The target is a YgiT-type zinc finger protein from a Spirochaetales bacterium: MDRPICSYCGKDSVSIEVKDMVLSEPYGGTATVKIKDKVCTHCGFVENDDDNDLVIQEGLTALKRTSMVKMIEALNSMGYTTAAMERALELPARTLARWKNEQSISPSAAGVALMRIIRTFPWILAVADSQFDPEVARITLLQQIEHEFRNLD

The starting design is an 83-residue minibinder: DDEELQDLIMELLFLLRALKRAPKKERKYIKKRIIEVIDESLDILEEQLEEADEDDDDDDEDKRSAIKIMIAILKIIKGFAEQ

Modelled complex:
């Protein structure tokens, strides 16, 4: 077996050690990826394998897609259809369907942030459906006062 | 950028939950931070909206719509925090 050269001591004594790394994402849960440490068996020097960044980024990308799907499914379970949310938010037709599908283009940071807010405070959809009428917003917030927001003084 | 916006929005959500549970004495300080976070987020979103208006991609239509809705939501929340 050919062993890589240790960048610290220069000997051909580097071995690959696989470790688990846990990734997490809001509303997406966790995922475990396998990363590699290059460990010199002569001097003990440890360095990251060159591919670790790619593995981590691919894992995070997958977890963010899982998070988006889970957020939309949770809102569906609460009774908000995908089409109704698209109409209330004035998103182009099928936007949420595209964000939910694994083959769709990844949502922008603004799209992810939007869905995190909606998932956290679903009552915002009623406000959005009114095209953000301030009086509807005030009334809706008062209805949520015990659960979602501070008292309106 | 995208990572900065996501961090700001996560902080906003934390602050909104904290405000709900805070004693009245602490609410003033939490509201002040909420306003600061929203203002920073709005600056990023408004810059991103200008960039999206210059492109003719279908993905940019979805992005532009999401940005506009986020701006509207943040302005509503800011109005409540200022009261």
């Amino acid at each position: 077996m050919d062993r890589p050269i240790c960048s610290y001591c220069g000997k051909d004594s580097v071995s690959i050690e696989v470790k688990d790394m846990v990734l997490s994402e809001p509303y997406g849960g966790t995922a475990t990826v396998k990363i590699k440490d290059k460990v010199c068996t002569h001097c003990g020097f440890v360095e990251n394998d060159d591919d670790n960044d790619l593995v981590i980024q691919e894992g995070l990308t997958a977890l963010k897609r899982t998070s988006m799907v889970k957020m939309i499914e949770a809102l569906n379970s609460m009774g908000y259809t995908t089409a109704a949310m698209e109409r209330a938010l004035e998103l182009p037709a099928r936007t949420l369907a595209r964000w939910k599908n694994e083959q769709s283009i990844s949502p922008s940071a603004a799209g992810v942030a939007l869905m995190r807010i909606i998932r956290t405070f679903p009552w915002i959809l009623a406000v959005a459906d009114s095209q953000f009428d301030p009086e509807v917003a005030r009334i809706t917030l008062l209805q949520q006062i015990e659960h979602e927001f501070r008292n309106l003084d | 950028d995208d990572e900065e916006l996501q961090d700001l929005i996560m902080e906003l959500l934390f602050l909104l939950r904290a405000l709900k549970r805070a004693p009245k004495k602490e609410r003033k300080y939490i509201k002040k931070r909420i306003i600061e976070v929203i203002d920073e987020s709005l600056d990023i979103l408004e810059e991103q909206l200008e960039e999206a208006d210059e492109d003719d991609d279908d993905d940019d239509e979805d992005k532009r719509s999401a940005i506009k809705i986020m701006i509207a939501i943040l302005k509503i929340i800011k109005g409540f925090a200022e009261q």

The site is largely helical. It includes a hydrophobic stretch from target Ala109 to Phe132, a patch from Leu89 to Trp99 that mixes nonpolar and charged side chains, and a helix carrying Leu141, Ile145 and Glu148. Every structure and outcome here is a computed view of the interface, and none comes from a laboratory. Each trial makes substitutions in the working design, the best binder so far, and is compared with it.

Will the target be bound less tightly after K20Y+I77F? No, it is predicted to be bound far more tightly. The starting design has no reliable placement, but now binder Tyr20, on helix 1, rests against target Ile145 and Phe149, while Phe77, on helix 3, meets target Ile124 and Leu141. The rings plausibly help anchor both helices on nonpolar surface, though their shares cannot be separated. This becomes the working design.

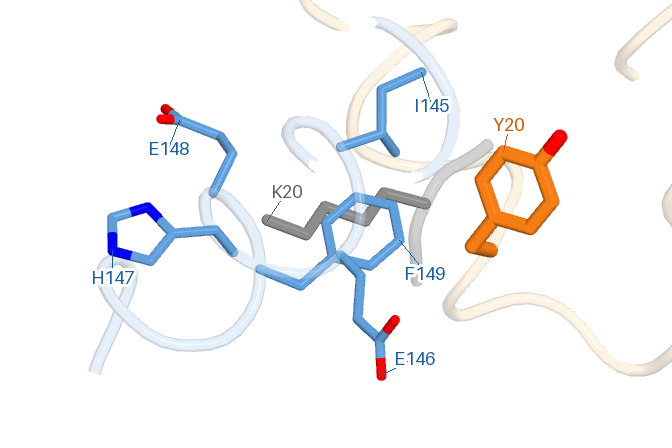
K20Y near target Ile145 and Phe149, with the old side chain gray, the new one orange and target residues blue. Here and below, any dashes link polar atoms that lie close in one sampled model; the text goes by what most predictions agree on, which may be fewer bonds.

Does M70W+Q83Y improve complementarity with the target? No, predicted binding worsens greatly. Binder Met70 in helix 3 lies against target Ala113, Leu114 and Ile117, whereas terminal Gln83 only grazes target Arg138. The variant has no dependable docking, perhaps because rigid tryptophan cannot fit where flexible methionine does.

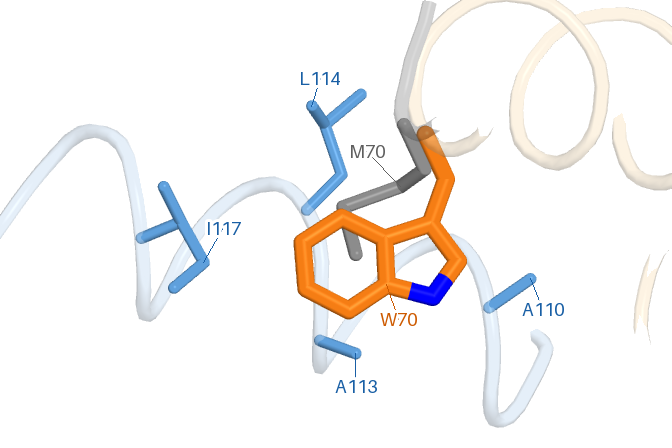
M70W with target Ala110, Ala113, Leu114 and Ile117.

Is D2V+D62L an upgrade over the working design? No, it is a large predicted downgrade. Binder Asp62 hydrogen-bonds to target Thr95 and forms a salt bridge with Arg98. Leucine can do neither and leans on target Trp99 instead. Binder position 2 moves from target Ala109 to Ala113, and other helix 1 contacts disappear. Losing the charge pair is a likely cost.

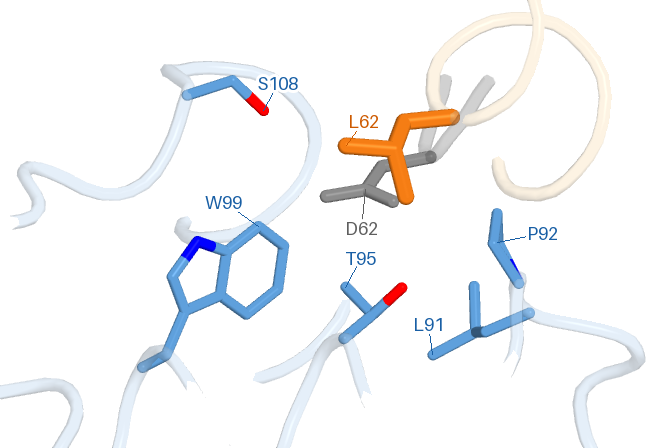
D62L near target Thr95 and Trp99, with the old binder laid onto the new pose.

Is L16Y+A72R+F77I likely to make the binder stickier? No, it is expected to be less sticky. Binder Arg72 adds a salt bridge to target Glu90 and a hydrogen bond to the backbone of Gln131. However, Tyr16 only brushes target Phe121, where leucine packs properly, and Ile77 gives up the ring's contacts with target Ile124 and Leu141. The lost nonpolar packing seems to outweigh the polar gains.

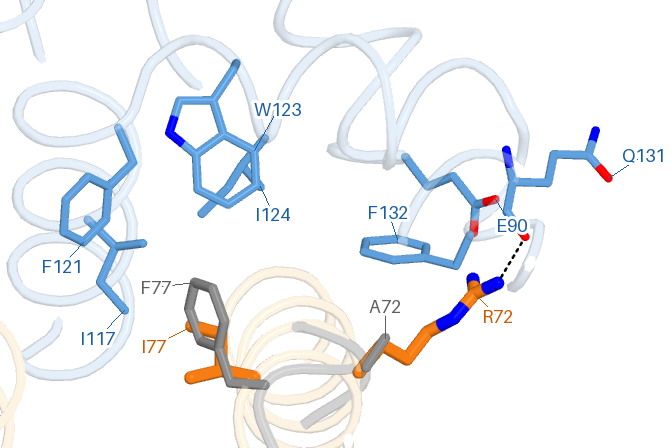
A72R and F77I with target Glu90, Ile124, Gln131 and Phe132.

Is L13M+E61N a gain, a loss or neutral for binding? It is a large predicted loss. Binder Leu13 in helix 1 touches target Ile117, Thr120 and Phe121, and methionine misses Thr120. Binder Asn61 also has less contact with target Pro92 than glutamate does. These modest changes do not fully explain the drop.

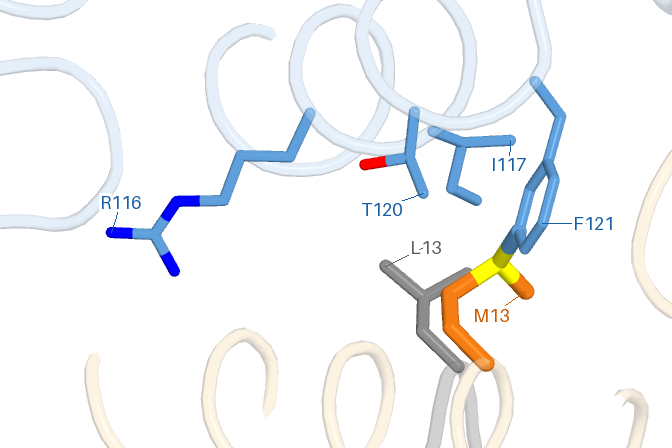
L13M beside target Arg116, Ile117, Thr120 and Phe121.

How does D62E+I69M affect recognition of the target? Predicted recognition improves. Binder Glu62 keeps the salt bridge with target Arg98 and reaches Pro92, although the hydrogen bond to Thr95 goes. Binder Met69 retains target Leu89 and Leu114, and trades Leu91 for Glu90 and Phe132. Both side chains are longer and may span their gaps more comfortably. The pair joins the working design.

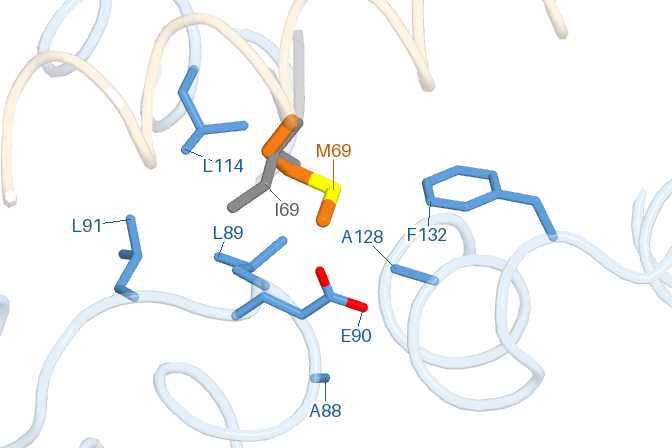
I69M among target Leu89, Glu90, Leu91, Leu114 and Phe132.

Will the target be bound less tightly after Y20K+S41M+I73L? Yes, much less tightly in the prediction. Binder Lys20 still touches target Ile145, and position 41 in helix 2 has no lasting target contact either way. Leu73 keeps target Ile124 and Phe132 but loses Ile117. Isoleucine's branching may suit this spot better, though the tyrosine ring is removed at the same time.

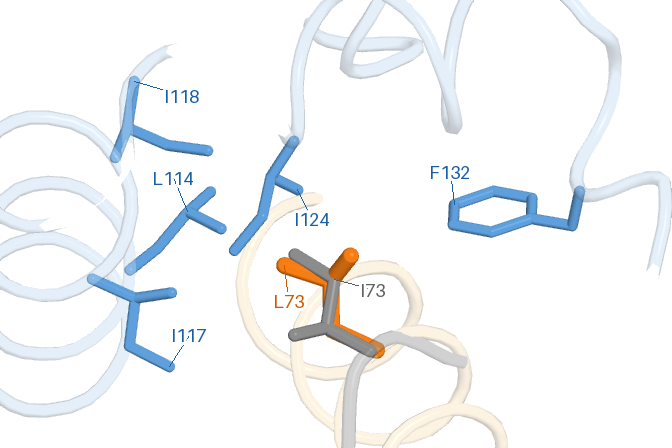
I73L with target Ile117, Ile124 and Phe132.

Does L5M+L13K+A66G improve the fit to the target? No, computed binding is far worse. The binder shifts: Lys13 abandons leucine's place against target Arg116, Ile117, Thr120 and Phe121 to pair with Glu146, and Met5 moves from target Ala109 to Phe149. Binder Gly66 loses target Ala110. A positive charge on a mostly nonpolar patch beside an arginine probably encourages the move, and glycine may also loosen helix 3.

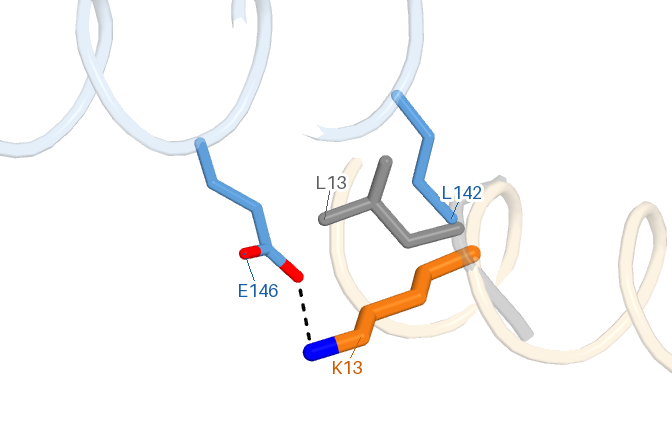
L13K with target Leu142 and Glu146, the old binder laid onto the new pose.

Would Y20R+F80L be an upgrade? No, it is a sideways move in predicted binding. Binder Arg20 exchanges packing on target Ile145 for a salt bridge with Glu148. Leu80 keeps target Leu141 but no longer reaches Ala137. These positions may be tolerant, or the effects may cancel. The working design stays as it is.

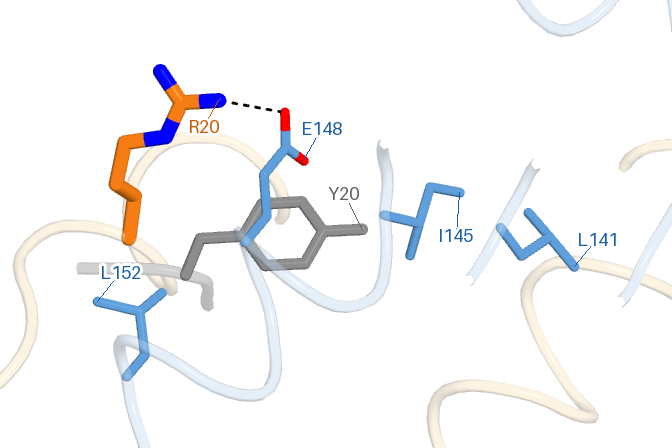
Y20R near target Ile145 and Glu148.

Is A66I+F80M likely to make the binder stickier? No, predicted stickiness is about unchanged. Alanine at binder position 66 touches only target Ala110, and isoleucine adds Trp99, Gly111 and Leu114. Meanwhile Met80 holds target Leu141 but loses Ala137, and binder Lys63 leaves target Ser108. There is apparently room at 66, but the pair brings no net benefit and is not kept.

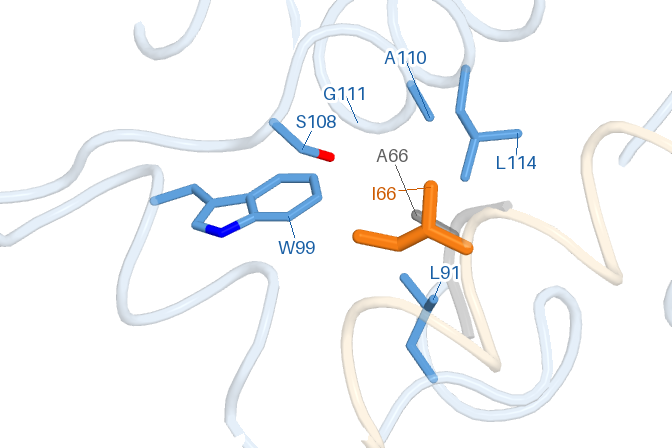
A66I with target Trp99, Ala110, Gly111 and Leu114.

Does A66V+M69F count as a gain, a loss or neutral? The prediction is a heavy loss. Binder Val66 adds target Trp99 and Leu114, much as isoleucine does. Phe69 reaches target Ala128 but loses Glu90 and Leu114. Since a larger side chain at 66 appears tolerable, the stiff ring at 69 is the likelier cause.

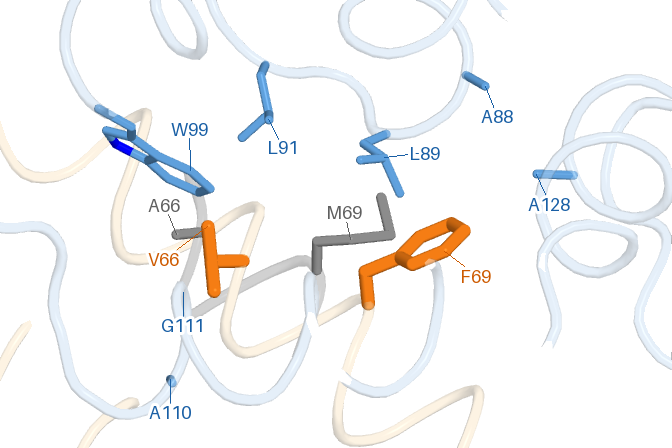
M69F and A66V with target Leu89, Trp99, Ala110 and Ala128.

What does M70F+A72F do to recognition? Predicted recognition suffers badly. Binder Phe70 touches the same target residues as methionine, Ala113, Leu114 and Ile117, and Phe72 meets target Phe132 as alanine does. Binder Ala66 loses target Ala110, which might mean the added bulk lifts helix 3, but the contacts explain little.

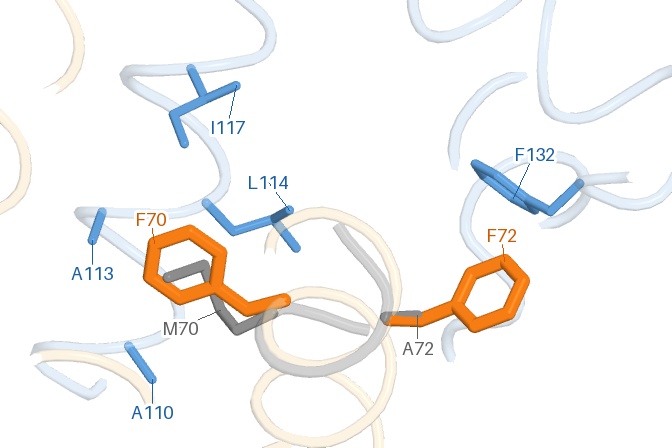
M70F and A72F with target Ala113, Leu114, Ile117 and Phe132.

Will M10F+M69Y leave the target less tightly bound? Yes, by a wide predicted margin. Binder Phe10 keeps target Pro26 but loses Arg116. Tyr69 retains methionine's partners and even hydrogen-bonds to target Glu90, yet binder Phe77 loses target Ile117. A ring at 69 may disturb the seating of the helix by more than a hydrogen bond can repay.

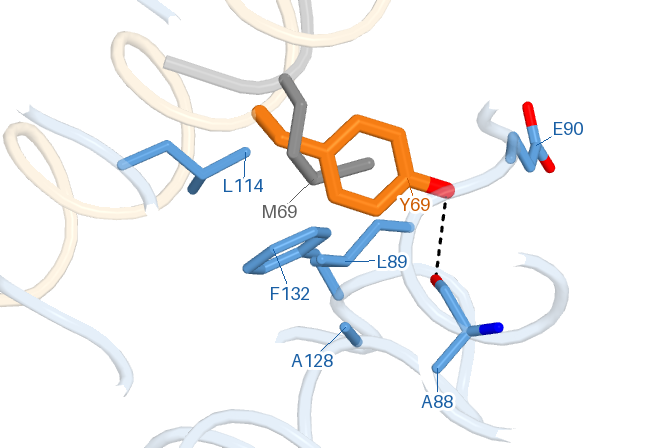
M69Y among target Leu89, Glu90, Leu114 and Phe132.

Does Q6E+A72K+I76F improve complementarity? Yes, predicted binding improves. Binder Glu6 replaces a hydrogen bond to target Lys64 with salt bridges to Lys64 and Arg116, despite the like charge of target Glu25 nearby. Binder Lys72 pairs with target Glu90 while still touching Phe132. Phe76 extends isoleucine's contact with target Phe132 to Trp123, Val127 and Ala137. Matched charges and wider nonpolar coverage could each contribute, and all three substitutions enter the working design.

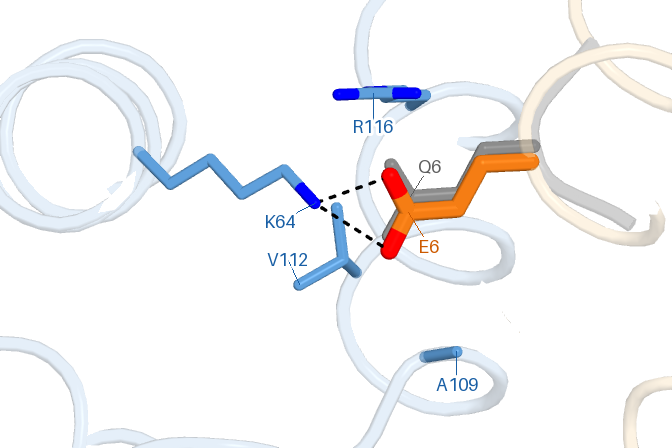
Q6E with target Lys64, Ala109 and Arg116.

Is L13I+Y20M an upgrade? No, the prediction is a sideways move, so neither is kept. Binder Ile13 preserves leucine's contacts with target Arg116, Ile117, Thr120 and Phe121. Met20 leaves target Ile145 and Glu148 and merely skims Phe121 and Trp123, which suggests that tyrosine is dispensable in this design.

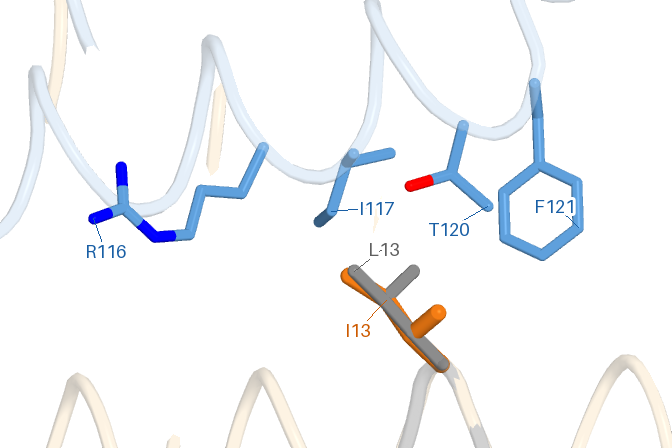
L13I against target Arg116, Ile117, Thr120 and Phe121.

Should L16V+K63R make the binder stickier? No, it is expected to be about as sticky. Both changes are conservative: binder Val16 still meets target Phe121, and Arg63 still meets target Ser108. Binder Glu61 and Phe77 lose target Pro92 and Ile117 respectively, at no evident cost. The working design is unchanged.

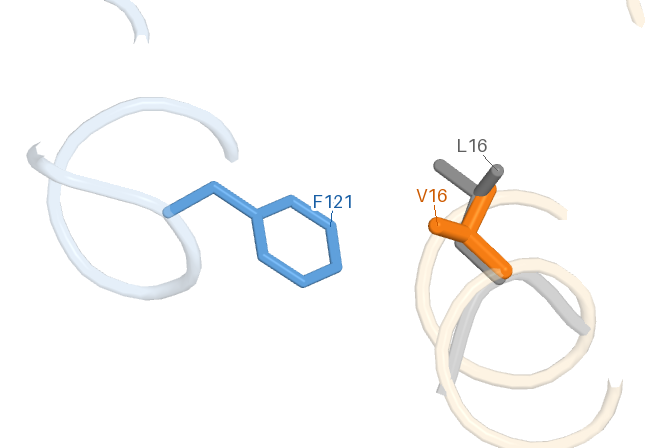
L16V beside target Phe121.

Is R21L+M69W a gain, a loss or neutral? It is a large computed loss. Binder Leu21 cannot make arginine's salt bridge with target Glu148 and finds no other steady partner. Trp69 trades target Glu90 for Ala128, and binder Glu62 loses its hydrogen bond to target Trp99. Both the missing charge and the bulky ring are plausible causes.

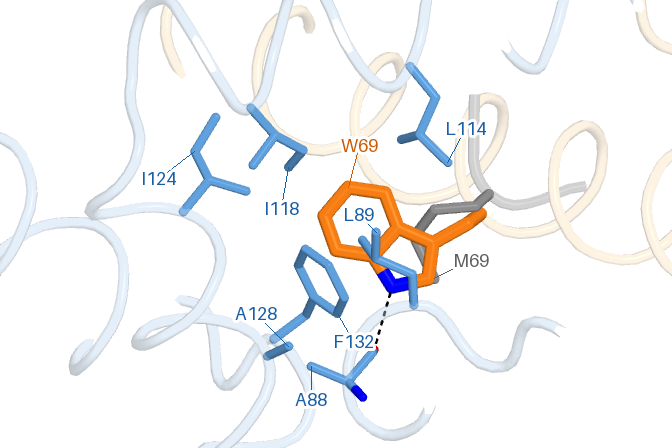
M69W among target Leu89, Leu114, Ala128 and Phe132.

How well is the target recognized after M69W+M70F+K72R? Far less well, according to the prediction. The variant has no reliable position on the target, so the packing of both binder methionines and the bridge from Lys72 to target Glu90 have no clear replacements. Arginine preserves the charge, making crowding by the adjacent rings the more likely explanation.

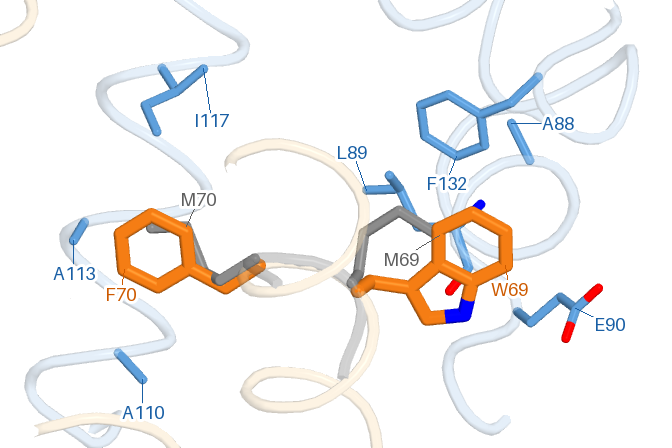
M69W and M70F with target Leu89, Glu90, Ala113, Ile117 and Phe132.

The best design overall carries Q6E+K20Y+D62E+I69M+A72K+I76F+I77F. It has a confidently modelled interface and is predicted to bind far better than the start: DDEELEDLIMELLFLLRALYRAPKKERKYIKKRIIEVIDESLDILEEQLEEADEDDDDDDEEKRSAIKMMIKILKFFKGFAEQ

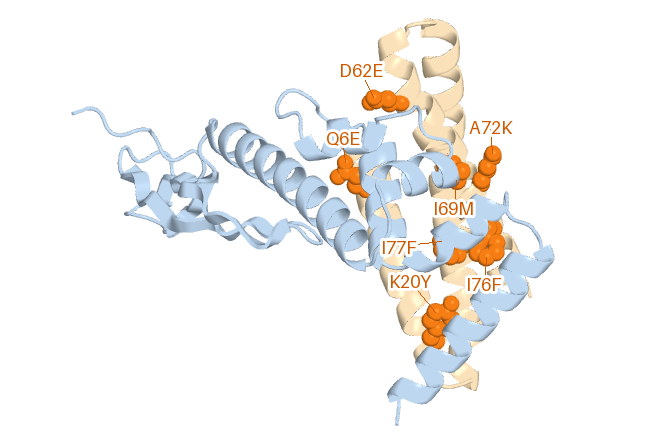
The final complex, with the target pale blue, the binder pale orange and side chains that differ from the start as orange spheres.

The predictions favor a binder that lays helices 1 and 3 over the target's hydrophobic surface, with matched charges around it. Because substitutions are made in groups, preferences at single positions are inferences. At the center, they favor flexible methionines at binder positions 69 and 70, against target Leu89, Leu114 and Ile117, with isoleucine at 73 and leucine or isoleucine at 13. Aromatic rings suit binder positions 76 and 77, facing the target's Trp123, Ile124 and Phe132 region.

Around this center, the favored charges are glutamate at binder position 6 for target Lys64 and Arg116, an acid at 62 for target Arg98, lysine at 72 for target Glu90, and arginine at 21 for target Glu148. Binder positions 16, 20, 63, 66 and 80 tolerate some variation. The changes to avoid are rings at 69 or 70, which accompany a large predicted loss whenever tried, a positive charge at 13, and leucine in place of the charged residues at 21 or 62.